The target is eS12, a protein of the small ribosomal subunit of Trypanosoma brucei brucei. The site, approached here by an antibody Fv, centers on its C-terminal helix and a neighboring stretch from near the N-terminus.

Target sequence: AEETSLVADKVPEPAVIDAVADAMPDSLEDALRIVLMKARETNGLICGLSEVTRALDRRTAHLCVLADDCEDEEYKKLVTALAKQNNIDLVSMDEREKLAQWAGLTRMAADGSVRKTLKCSCLAVRDFGERTKALDYLLSQLQ

Starting Fv: VH: QVQLQESGPGLVKPSETLSLTCTVSGFSTSDYAVHWVRQAPGKGLEWLGVIIIGGYAYYNTPFTSRLTISVDTSKNQFSLKLSSVTAADTAVYYCARQDKFSLGHWGQGTLVTVSS VL: EIVLTQSPDFQSVTPKEKVTITCRASQSVNNYLHWYQQKPDQSPKLLIKHASTLVSGIPSRFSGSGSGTDFTLTINSLEAEDAATYYCQQTNTLPFTFGQGTKLEIK

Structures and binding outcomes here are all predictions, and nothing was measured. Numbering is sequential along each chain. Antibody residues are marked heavy-chain or light-chain, and unmarked residues belong to the target. Each trial is compared with the working design, initially the starting Fv.

Problem 1. Heavy-chain I52, in CDR-H2, rests against D136, Y137 and S140 on the helix. What does I52L do?

Solution. Predicted binding hardly changes, and the edit is dropped. Leucine trades D136 for M24, apparently an even exchange between similar hydrophobic side chains.

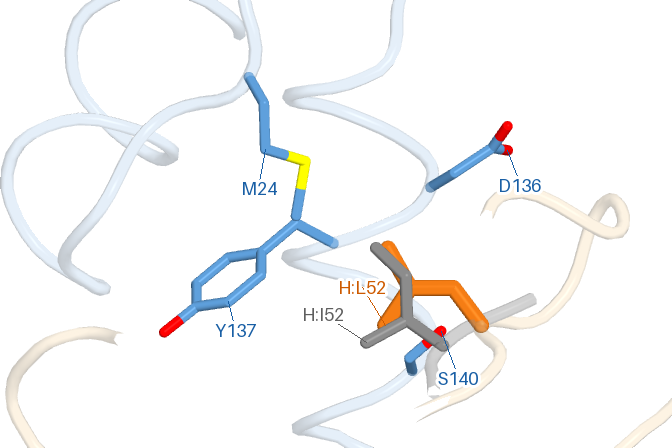
Heavy-chain I52L near M24, D136, Y137 and S140, with the old side chain gray, the new one orange and target residues blue. Only one of the repeated predictions is pictured each time, with dashes for its possible hydrogen bonds; some don't hold up in repeat predictions, and the text doesn't count them.

Problem 2. Heavy-chain Y58 (CDR-H2) touches M24, while light-chain L94 (CDR-L3) lies against D26 and Y137 and shares a backbone hydrogen bond with D26. How does heavy-chain Y58W + light-chain L94H fare?

Solution. The pair is expected to hurt and is discarded. Tryptophan adds contact with P25 and Y137 and bonds to the P25 backbone. Histidine keeps the backbone bond and hydrogen-bonds to Y137, but loses the packing against D26. The new bonds may not repay the loss of leucine's fit, though either edit could be responsible.

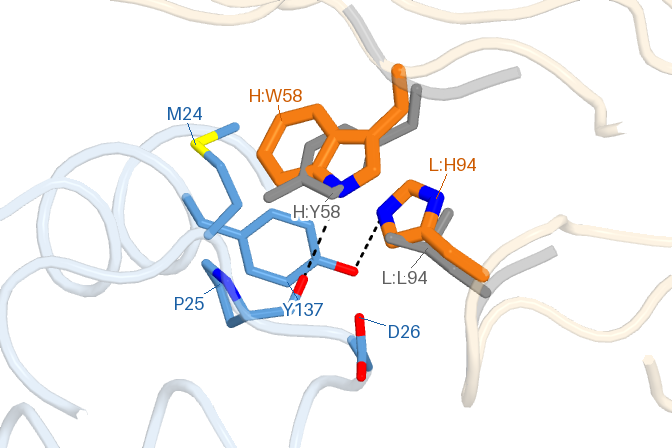
Light-chain L94H + heavy-chain Y58W beside M24, P25, D26 and Y137.

Problem 3. What if heavy-chain I52, against D136, Y137 and S140, becomes aromatic through I52F?

Solution. The expected effect is neutral, so isoleucine stays. Like leucine, phenylalanine reaches M24 and leaves D136, suggesting room for several hydrophobic shapes.

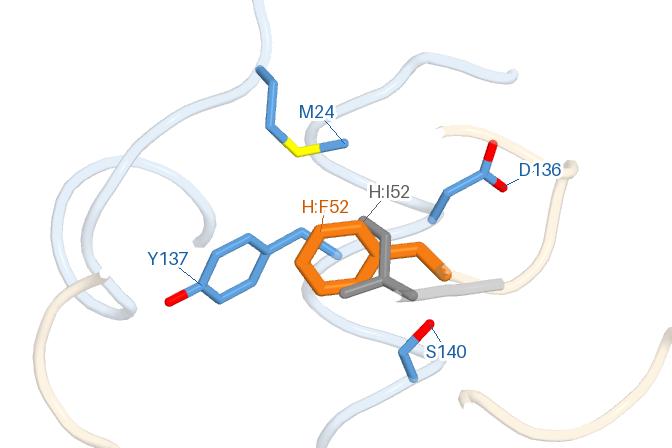
Heavy-chain I52F with M24, D136, Y137 and S140.

Problem 4. Heavy-chain I53 (CDR-H2) contacts L139 and S140, its backbone bonding to S140, and heavy-chain D99 (CDR-H3) grazes Q143. What follows from I53L + D99E?

Solution. They are expected neither to help nor to hurt, and are set aside. Leucine adds contact with D136, while glutamate stays marginal. Both preserve their side chain's character, which probably explains the indifference.

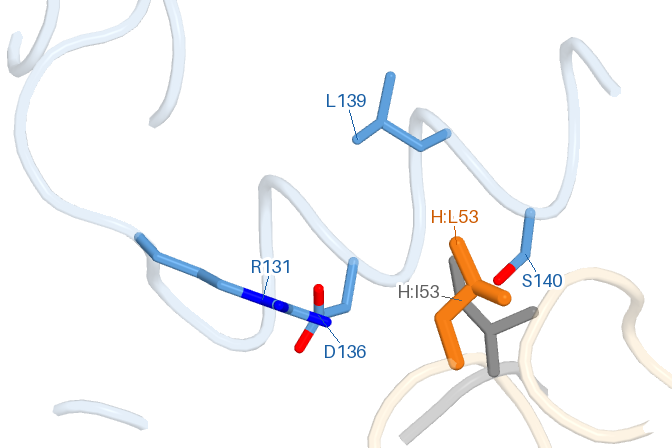
Heavy-chain I53L among R131, D136, L139 and S140.

Problem 5. Heavy-chain Y32 (CDR-H1) leans on Q143, and heavy-chain Y56 (CDR-H2) on K133. How does Y32H + Y56W compare?

Solution. This trial is expected to hurt, so both tyrosines remain. Histidine still meets Q143, and tryptophan adds M24 contact and a hydrogen bond to D136. Losses elsewhere may outweigh these gains: heavy-chain Q98 stops packing against Q141, and light-chain N92 loses its backbone bond with L28.

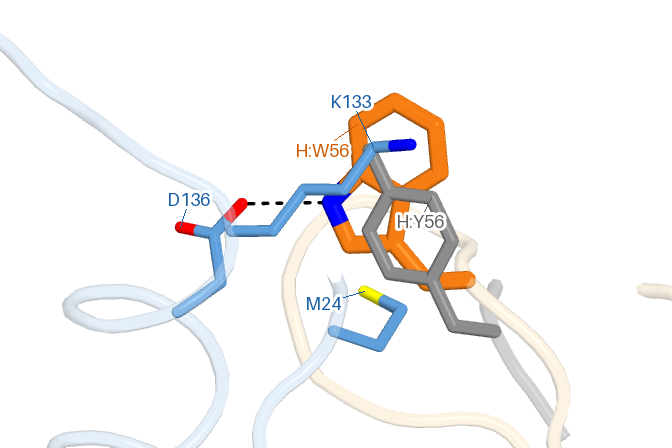
Heavy-chain Y56W beside M24, K133 and D136.

Problem 6. Heavy-chain Q98 (CDR-H3) touches and hydrogen-bonds to Q141, while heavy-chain I53 meets L139 and S140. What does I53L + Q98N do?

Solution. The pair is expected to help and enters the working design. Leucine keeps the existing contacts, while the shorter asparagine bonds to the backbone of S140 and Q141, plausibly securing the helix end. Since I53L was part of a neutral pair earlier, Q98N is the likelier contributor, although it is not tested alone.

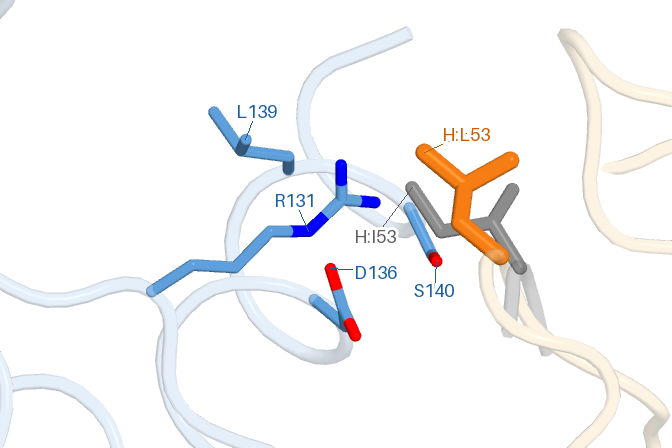
Heavy-chain I53L near R131, D136, L139 and S140.

Problem 7. Heavy-chain Y56 now lies against M24 and K133, and heavy-chain D99 still skims Q143. What comes of Y56M + D99S?

Solution. Little change is predicted, and neither edit is kept. Methionine preserves both contacts and serine remains peripheral, so neither the ring nor the charge seems essential.

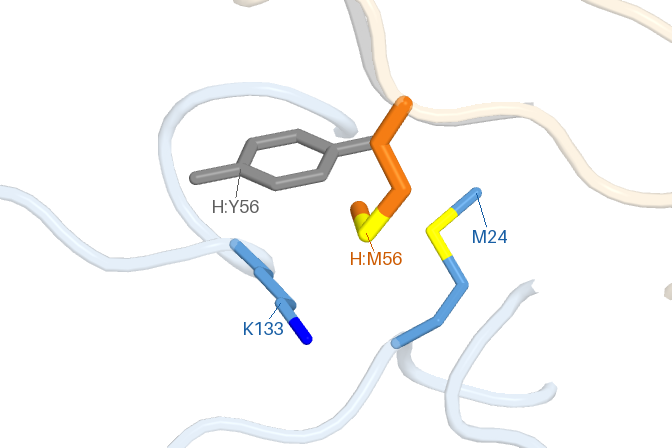
Heavy-chain Y56M with M24 and K133, the old binder overlaid on the new pose.

Problem 8. Heavy-chain I52 contacts D136, Y137 and S140, while heavy-chain F101 (CDR-H3) nestles among L28, Q141 and L142. How does I52N + F101E fare?

Solution. It is expected to hurt greatly and is rejected. Asparagine loses D136, and glutamate loses L28 while retaining a backbone bond with Q141. Burying a charge beside leucines is probably costly, though the polar asparagine may share the blame.

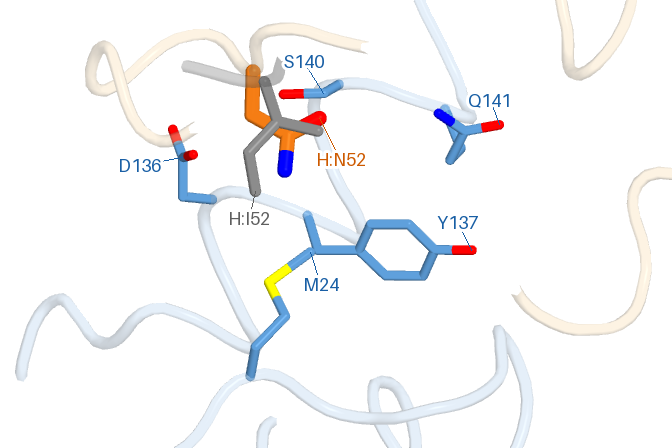
Heavy-chain I52N amid M24, D136, Y137, S140 and Q141.

Problem 9. Heavy-chain Y56 touches M24 and K133, and heavy-chain N98 bonds to the backbone of S140 and Q141. What about Y56S + N98D?

Solution. These edits are expected to hurt severely, so the working design stands. Serine gives up M24, and aspartate bonds to Q141 but loses the backbone bonds. Unlike asparagine, a charged aspartate cannot donate hydrogen bonds to carbonyls, which may explain part of the damage.

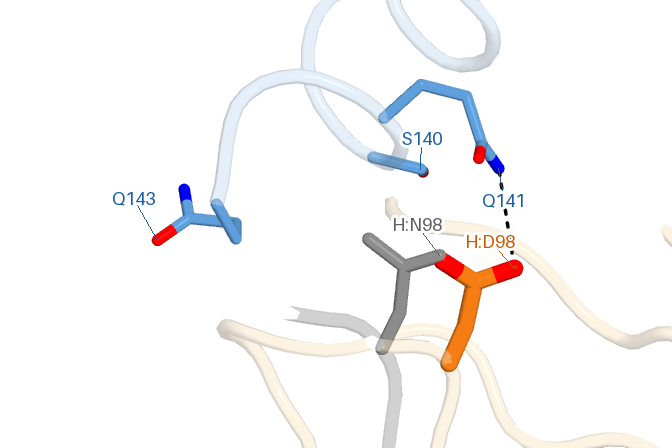
Heavy-chain N98D beside S140, Q141 and Q143.

Problem 10. Light-chain F96, in CDR-L3, presses against Q141. What does F96Q do?

Solution. It is expected to help slightly and is carried forward. Glutamine only brushes Y137 and Q141, while heavy-chain I52 gains contact with M24 and heavy-chain K100 with L142. Other contacts disappear, leaving no clear explanation.

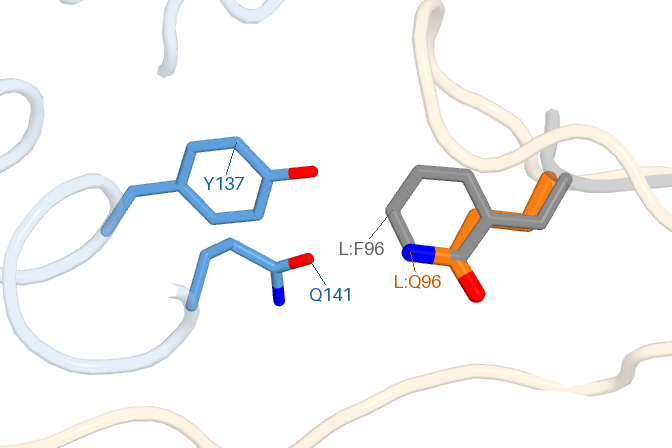
Light-chain F96Q near Y137 and Q141.

Problem 11. Heavy-chain Y58 rests on M24, and light-chain T91 (CDR-L3) just reaches L28, Y137 and Q141. How does heavy-chain Y58S + light-chain T91S compare?

Solution. Predicted binding stays level, and neither edit is retained. Both serines make only glancing contact, suggesting that these positions contribute little.

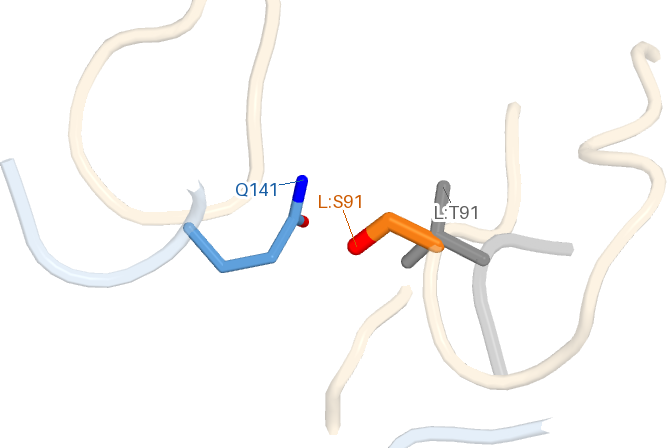
Light-chain T91S beside Q141.

Problem 12. Heavy-chain K100 (CDR-H3) forms a salt bridge with D89, touches L142 and Q143, and bonds to their backbones. Heavy-chain Y58 meets M24. What follows from Y58I + K100N?

Solution. No real difference is expected, and the working design is unchanged. Asparagine loses the salt bridge but pairs through its backbone with Q141 and Q143. Isoleucine adds Y137, and the light chain gains contacts with S92 and D94, possibly compensating.

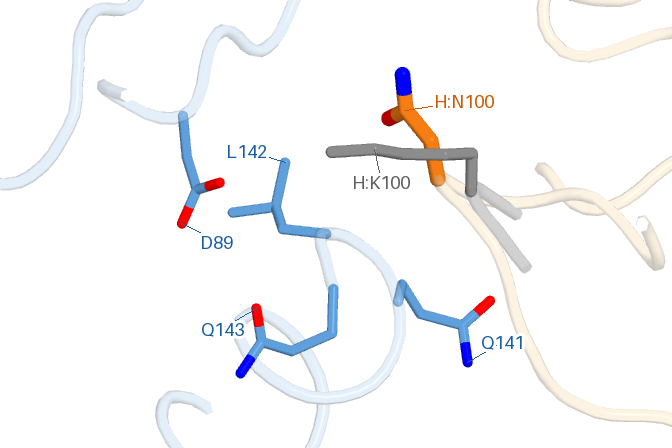
Heavy-chain K100N with D89, Q141, L142 and Q143.

Problem 13. Heavy-chain Y32 lies against Q143, and heavy-chain K100 engages D89, L142 and Q143. What does Y32Q + K100N do?

Solution. This combination is expected to hurt and is dropped. Glutamine touches Q143 and bonds to its backbone, but asparagine holds only a backbone bond with Q141, and heavy-chain D31 loses its bond to Q143. Together with trial 5, this hints that the tyrosine helps position the target's terminus.

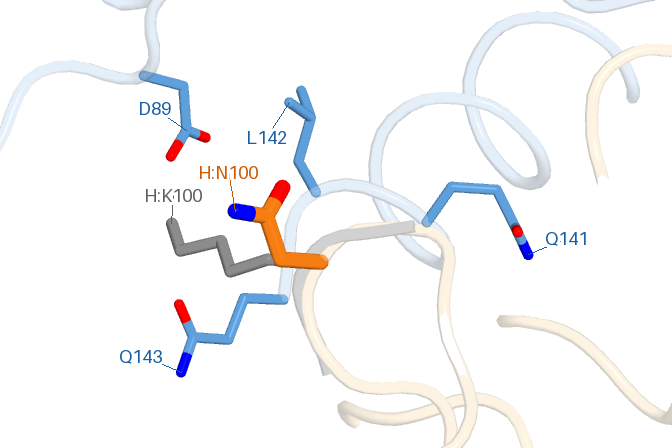
Heavy-chain K100N near D89, Q141, L142 and Q143.

Problem 14. Heavy-chain D99 grazes Q143, and light-chain N92 (CDR-L3) shares a backbone bond with L28. How does heavy-chain D99E + light-chain N92I fare?

Solution. The pair is expected to help a little, and both edits are kept. Glutamate stays peripheral, while isoleucine preserves the bond and adds hydrophobic contact with L28. That contact may contribute, as may new hydrogen bonds from light-chain S28 to D94 and light-chain N30 to D68.

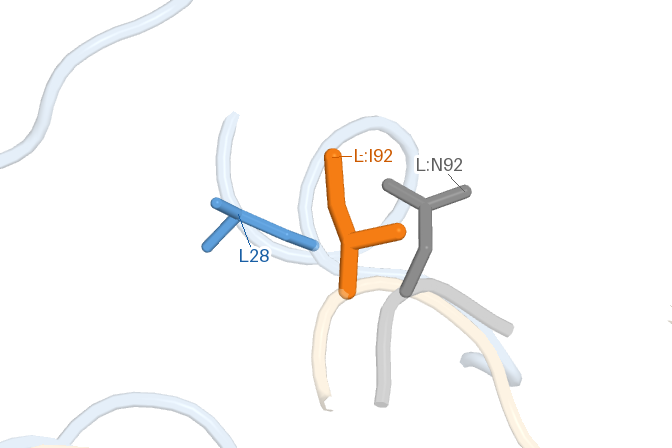
Light-chain N92I beside L28.

The best design carries heavy-chain I53L + Q98N + D99E and light-chain N92I + F96Q. Its interface is confidently modelled, and its predicted binding is far better than that of the start.

Final Fv: VH: QVQLQESGPGLVKPSETLSLTCTVSGFSTSDYAVHWVRQAPGKGLEWLGVIILGGYAYYNTPFTSRLTISVDTSKNQFSLKLSSVTAADTAVYYCARNEKFSLGHWGQGTLVTVSS VL: EIVLTQSPDFQSVTPKEKVTITCRASQSVNNYLHWYQQKPDQSPKLLIKHASTLVSGIPSRFSGSGSGTDFTLTINSLEAEDAATYYCQQTITLPQTFGQGTKLEIK

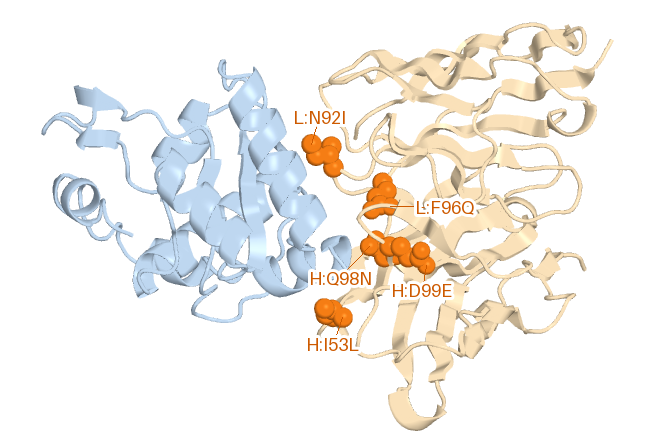
The final complex, with the target pale blue, the binder pale orange and side chains that differ from the start as orange spheres.

The predictions favor a binder that holds the end of the C-terminal helix with a short neutral amide at heavy-chain 98, a hydrophobic ring at heavy-chain 101 against L28 and L142, and tyrosine at heavy-chain 32 against Q143. They also favor hydrophobic side chains at heavy-chain 52 and 53 along the helix, aliphatic ones at light-chain 92 and 94 beside L28 and D26, and, slightly, glutamine at light-chain 96. Heavy-chain 56, 58, 99 and 100 tolerate some substitutions, depending on the accompanying edit. Most of this evidence comes from paired edits, but the clearest thing to avoid is negative charge at heavy-chain 98 or 101.